# Fitting a Nanobody to a Clostridial Nucleotidyltransferase

A phenylalanine on one helix of the target, a putative nucleotidyltransferase from Clostridia, offers its aromatic ring to an approaching binder. In the starting nanobody, both the framework and the third binding loop, CDR3, close around it.

Target sequence: MNYLSILKEFFKDRGDIIMAFLFGSVAKGKSMKESDIDIAVYFKKYDEKLVFKTWNDLEDLLKKDVDLVVLNIANATIAWEALRGKKIVVNDENFYLNYMLEVSREAEDFREVILDIYKMRQERRKINA

Starting nanobody: EVQLVESGGGLVQPGGSLRLSCAASGFTFSSSTMYWVRQAPGKGLEWVSEINGSGSDTKYPDSVKGRFTISRDNAKNTLYLQMNSLRPEDTAVYYCAKIDIGSDGKVKPYRGQGTLVTVSS

That phenylalanine is target F52, and binder V37, L45, A97 and P109 rest against it. Other CDR3 residues reach the target's strand around V70 and the loop beyond, while binder E50 forms a salt bridge with target K49. Numbering runs sequentially along each chain and follows no antibody scheme.

Every structure and binding outcome here is computed, not measured. Each design makes one substitution in the running best, initially the starting nanobody.

## 1. I99V

Q: Binder I99, in CDR3, leans on target E48. What happens when it shortens to valine?

A: The substitution is predicted to be neutral, and the running best stands. V99 touches target F52 instead, so one packing contact may simply replace another.

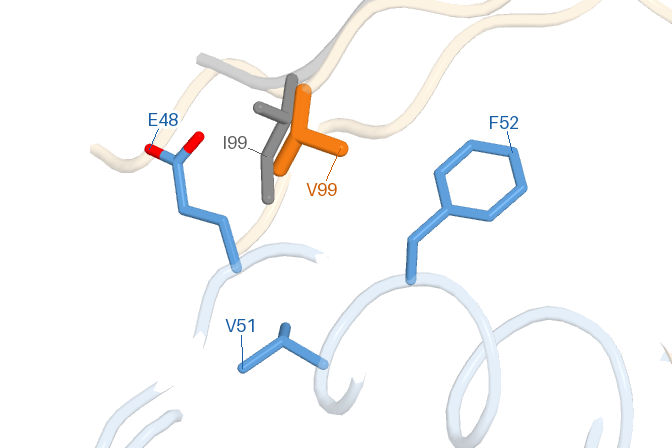
I99V, with the old side chain in gray, the new one in orange, and target E48, V51 and F52 in blue. These views use one predicted model apiece and draw its polar contacts as dashes; a bond that most other predictions lack is treated as absent in the text.

## 2. G105K

Q: CDR3's G105 only grazes target V70, I73 and A74. How does lysine fare there?

A: This design is a poorer predicted binder. It has no reliable modelled pose, but a plausible inference is that the loop needs glycine's small size or backbone freedom.

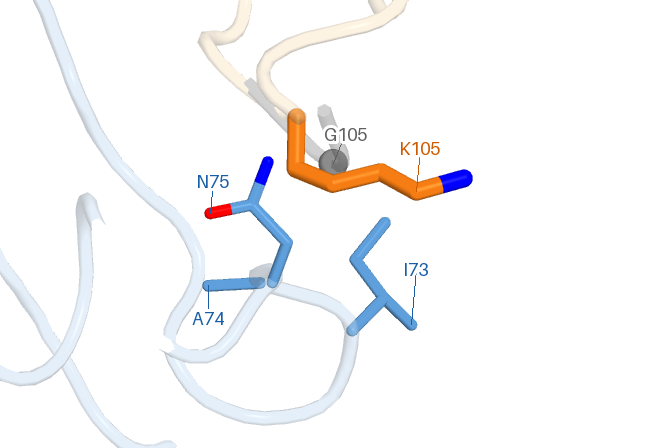
G105K beside target I73, A74 and N75.

## 3. I101T

Q: Binder I101, also in CDR3, lies against target Y46 and I73. What does the smaller, more polar threonine do?

A: Predicted binding is about the same, so isoleucine stays. T101 keeps the contact with I73 and gives up Y46, which suggests that touching the tyrosine is dispensable here.

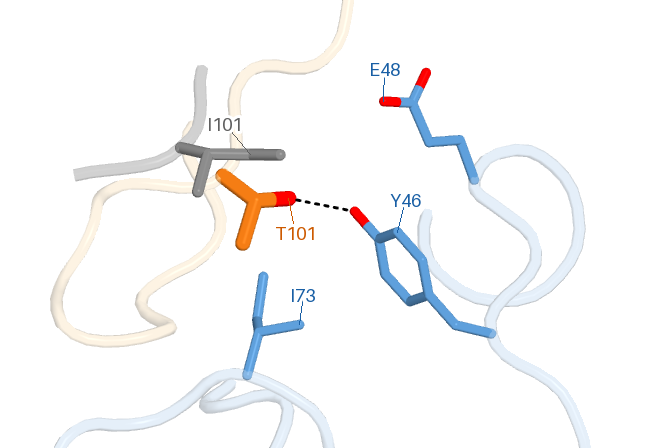
I101T near target Y46, E48 and I73.

## 4. G105V

Q: What if binder G105, lightly brushing target V70, I73 and A74, becomes valine?

A: The substitution is computed to be strongly unfavorable, and the complex cannot be placed with confidence. Valine branches right beside the backbone, so it may restrict the loop even more than lysine does.

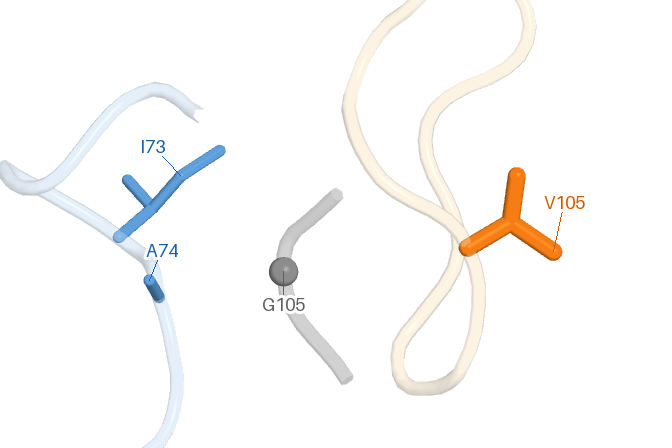
G105V laid onto the earlier design's pose, with target I73 and A74.

## 5. I99H

Q: Histidine puts a polar ring where binder I99 meets target E48. How does it compare?

A: It is expected to hurt. No dependable pose emerges, but since valine is tolerated, the position may prefer an aliphatic side chain to a flat, polar one.

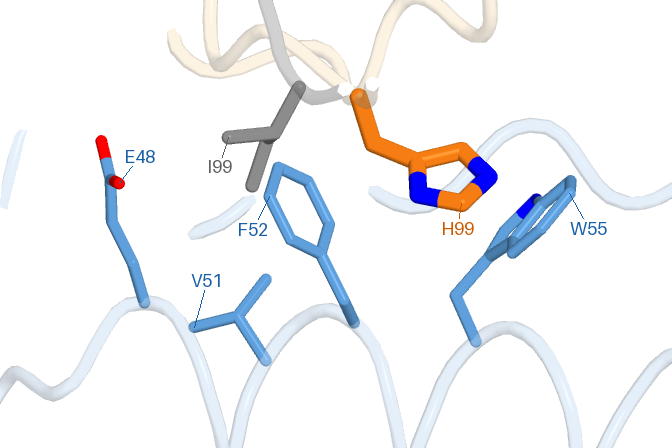
I99H among target E48, V51, F52 and W55.

## 6. V107W

Q: CDR3's V107 nestles against target V51 and V70. What comes of offering this hydrophobic patch a tryptophan?

A: The design is inferior by the score. Its contacts are uncertain, though the large indole probably needs more room than there is between the target's helix and strand.

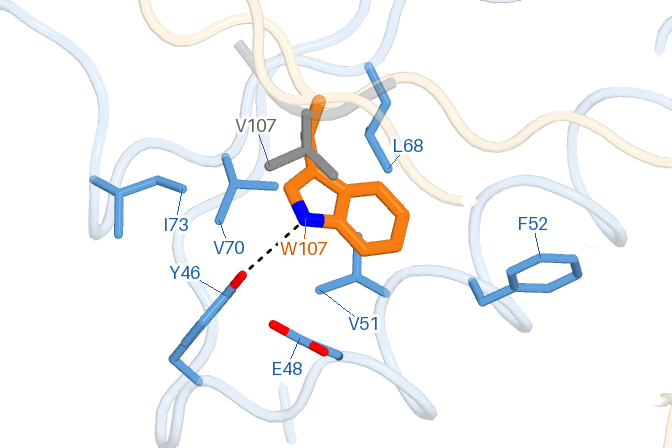
V107W with surrounding target residues, including V51, F52, L68 and V70.

## 7. P109M

Q: Binder P109, late in CDR3, sits against the aromatic target residues F52 and W55. What does a flexible methionine change?

A: The result is level by the score, and proline stays. M109 touches the same rings. Elsewhere, binder R111 loses its hydrogen bond to target N56, and binder K59 comes near the like-charged target K49. Methionine may adapt well enough to offset those costs.

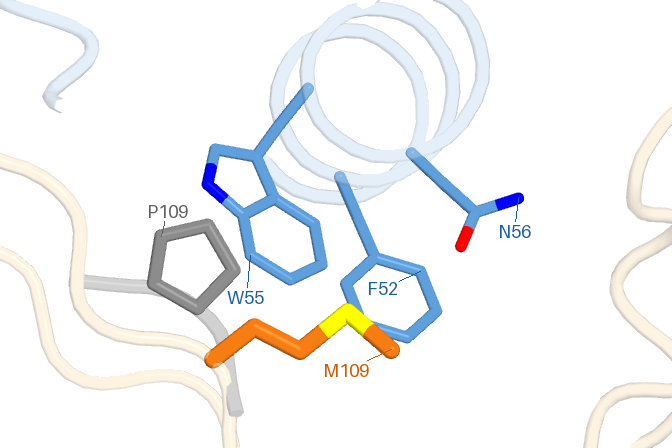
P109M next to target F52, W55 and N56.

## 8. I101W

Q: How does tryptophan do in place of binder I101, which contacts target Y46 and I73?

A: It makes a far poorer predicted binder, with no trustworthy pose. Given that threonine is accepted, this position seems to tolerate a loss of bulk much better than a large gain.

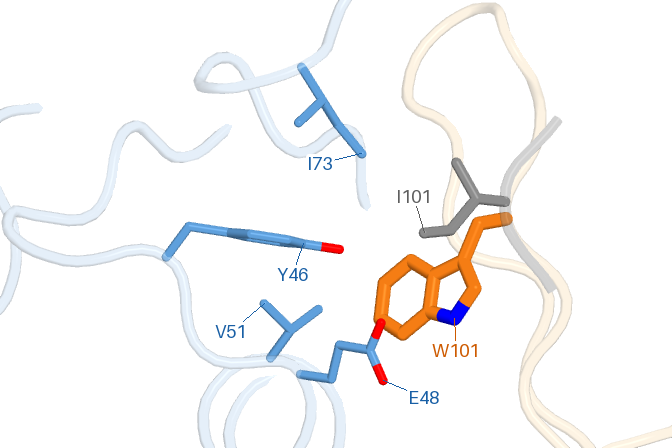
I101W with target Y46, E48, V51 and I73.

## 9. A97Y

Q: At the base of CDR3, binder A97 touches target F52. What if tyrosine supplies an aromatic partner?

A: The substitution is predicted to be deleterious. The pose is too uncertain to read, but stacking takes space, and a site that holds a methyl group may have little to spare.

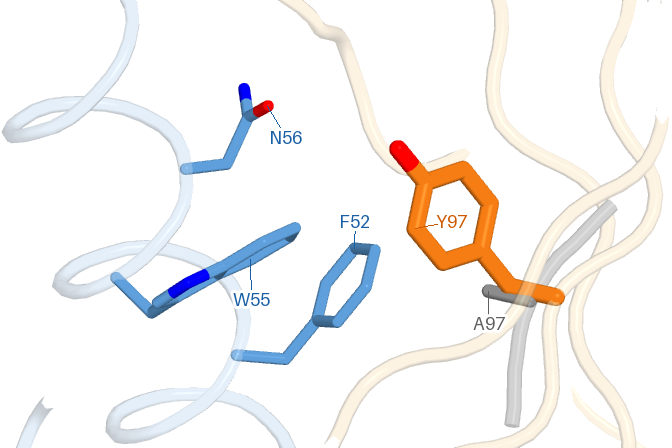
A97Y beside target F52, W55 and N56.

## 10. D57T

Q: The binder's D57, in CDR2, makes no lasting contact with the target. What does threonine do there?

A: This design is a better predicted binder and becomes the running best, so D57T carries forward. T57 has no steady target contact either, leaving the gain unexplained by direct interactions. Removing a negative charge or shifting the loop's conformational preferences might contribute.

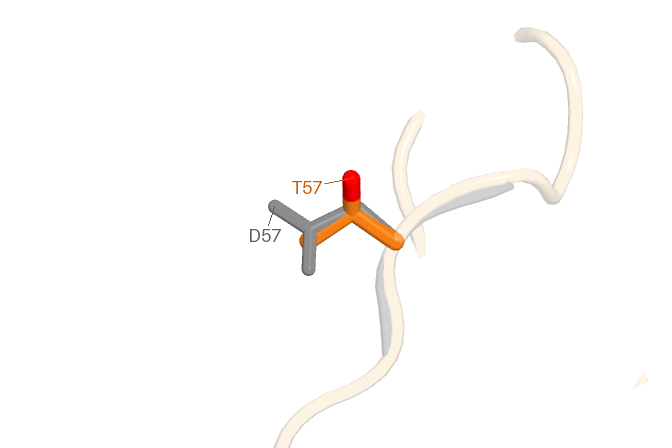
D57T, with the old binder laid onto the new pose and no target residue near enough to draw.

## 11. K106N

Q: In the running best, CDR3's K106 rests on target I78. What follows from changing it to asparagine?

A: The substitution is expected to hurt badly, and no convincing complex is modelled. Lysine's long hydrocarbon stem can cover a hydrophobic neighbor, which short, polar asparagine probably cannot. The lost charge could also matter.

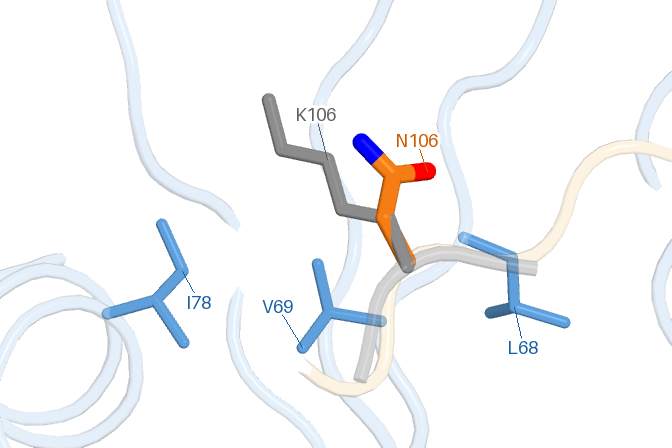
K106N near target L68, V69 and I78.

## 12. P109L

Q: How does leucine compare with binder P109 against target F52 and W55?

A: It is computed to be unfavorable. L109 still meets both rings, so the contacts alone give no reason. Its forked end may be harder to accommodate than methionine's unbranched chain.

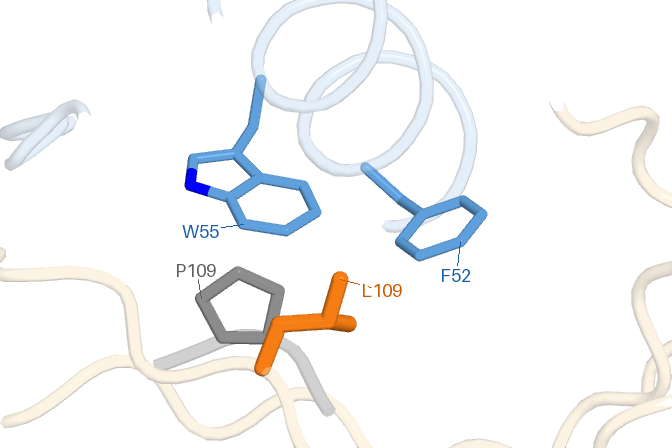
P109L against target F52 and W55.

## 13. A97M

Q: What happens when binder A97, next to target F52, lengthens to methionine?

A: The result is a poorer predicted binder. M97 reaches target W55 as well as F52, but the hydrogen bonds from binder Q39 to target D60 and from binder L45 to target K53 (a backbone bond) disappear. Binder I99 also leaves target V51. As with tyrosine, the added bulk may push the surfaces out of register.

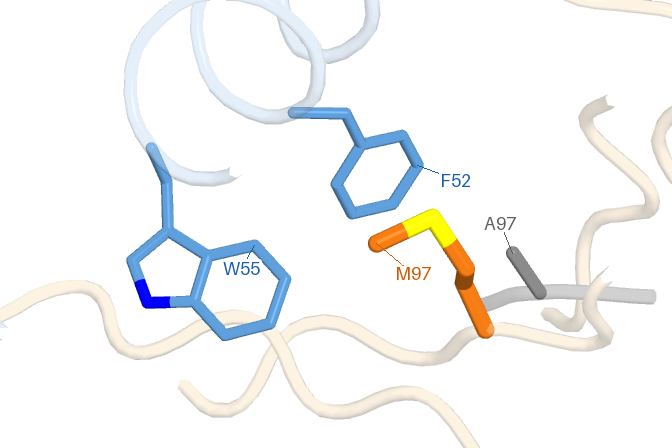
A97M with target F52 and W55.

## 14. P109F

Q: Binder P109 faces target F52 and W55. What if it becomes an aromatic phenylalanine?

A: This design is inferior by the score. F109 keeps both partners and adds target V51, while binder I99 loses V51, binder V107 loses target L68, and binder L45 drops its backbone hydrogen bond with target K53. The ring appears to make room at its neighbors' expense.

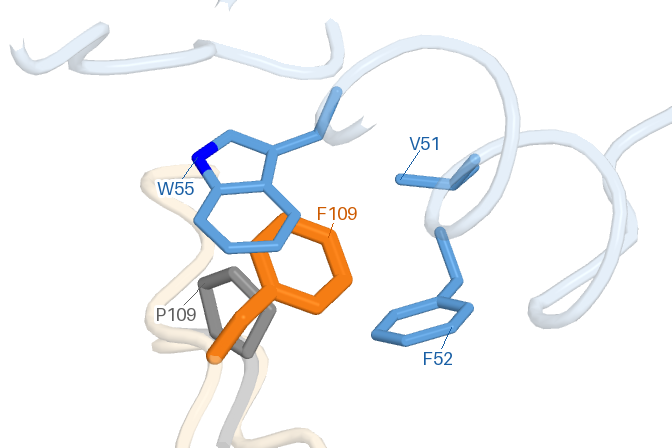
P109F among target V51, F52 and W55.

## 15. P109V

Q: Valine is close to proline in size. How does it serve at binder P109, beside target F52 and W55?

A: It is predicted to be neutral and is not kept. V109 touches both rings, and binder I101 gains target V51. However, binder V107 parts from target V70, and hydrogen bonds are lost between binder L45 and target K53 and between binder R111 and target N56. Similar bulk seems to reshuffle the interface without net benefit.

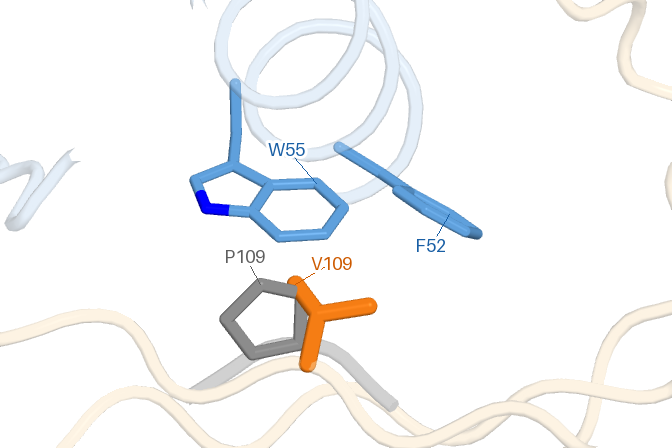
P109V beside target F52 and W55.

## 16. P109A

Q: What if binder P109 becomes alanine, presenting just a methyl group to target F52 and W55?

A: This is a far better predicted binder, and P109A joins D57T in the running best. A109 still contacts both rings. Binder L45 gains a backbone hydrogen bond with target D57, and binder I101 picks up target V51, although binder V107 loses target V70.

The small side chain probably lets the surfaces settle together. Removing proline's backbone constraint seems insufficient alone, since methionine, leucine, phenylalanine and valine all do that without a gain.

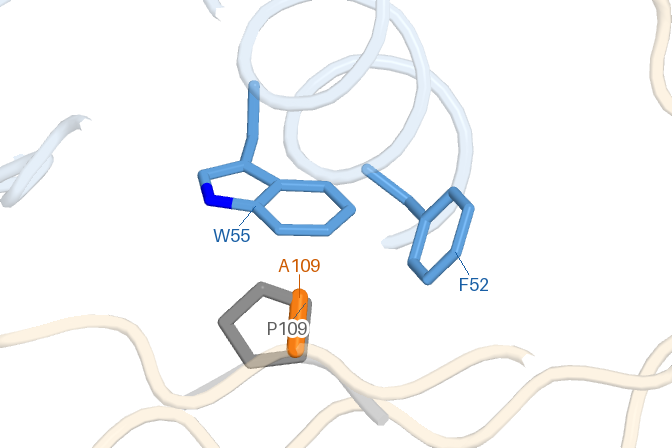
P109A against target F52 and W55.

## 17. Y35E

Q: Binder Y35, in CDR1, hydrogen-bonds to target E48 and lies along target K49. How does glutamate fare there?

A: The substitution is predicted to be strongly deleterious, and the pose becomes uncertain. Glutamate could in principle pair with K49, but it likely repels E48, and it lacks tyrosine's ring and hydrogen-bond donor.

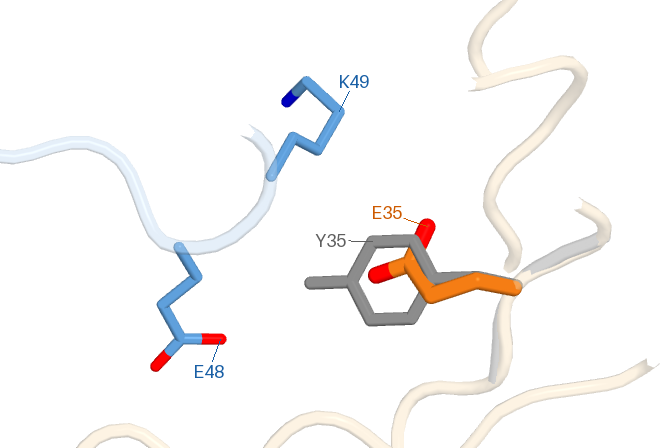
Y35E laid onto the earlier design's pose, with target E48 and K49.

## What this target wants

The overall best is design 16, which carries D57T and P109A and is a far better predicted binder than the starting nanobody. Its interface is modelled with confidence.

Final nanobody: EVQLVESGGGLVQPGGSLRLSCAASGFTFSSSTMYWVRQAPGKGLEWVSEINGSGSTTKYPDSVKGRFTISRDNAKNTLYLQMNSLRPEDTAVYYCAKIDIGSDGKVKAYRGQGTLVTVSS

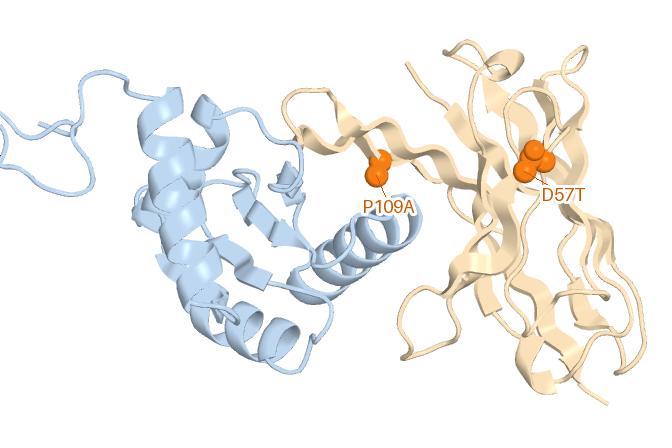
The final complex, with the target in pale blue, the binder in pale orange, and the side chains from D57T and P109A as orange spheres.

The predictions favor small side chains facing the target's aromatic pair, F52 and W55. Alanine does best of the residues tried at binder positions 97 and 109, with L45 and an aliphatic residue at 99 completing the packing around F52. Larger residues at 97 or 109 can add a local contact while costing others nearby.

Further along CDR3, they favor moderate bulk at binder 101 and 107, glycine at 105, and lysine at 106 against target I78. In the final model this stretch is also held by its main chain: binder D104, G105 and V107 form backbone hydrogen bonds with target N75, V70 and L68, respectively. Tryptophan at 101 or 107, a side chain at 105 and asparagine at 106 are all expected to hurt.

Polar contacts complete the modelled interface. Binder Y35 and E50 engage target E48 and K49, binder Q39 and R111 bond to target N56, and Q39 also reaches target D60. Of these, only Y35 is varied, and it fares far better than glutamate. Away from the contacts, threonine is preferred to aspartate at binder 57. Overall, the predictions favor keeping this polar network, avoiding an acid opposite target E48, and meeting the hydrophobic center with compact side chains.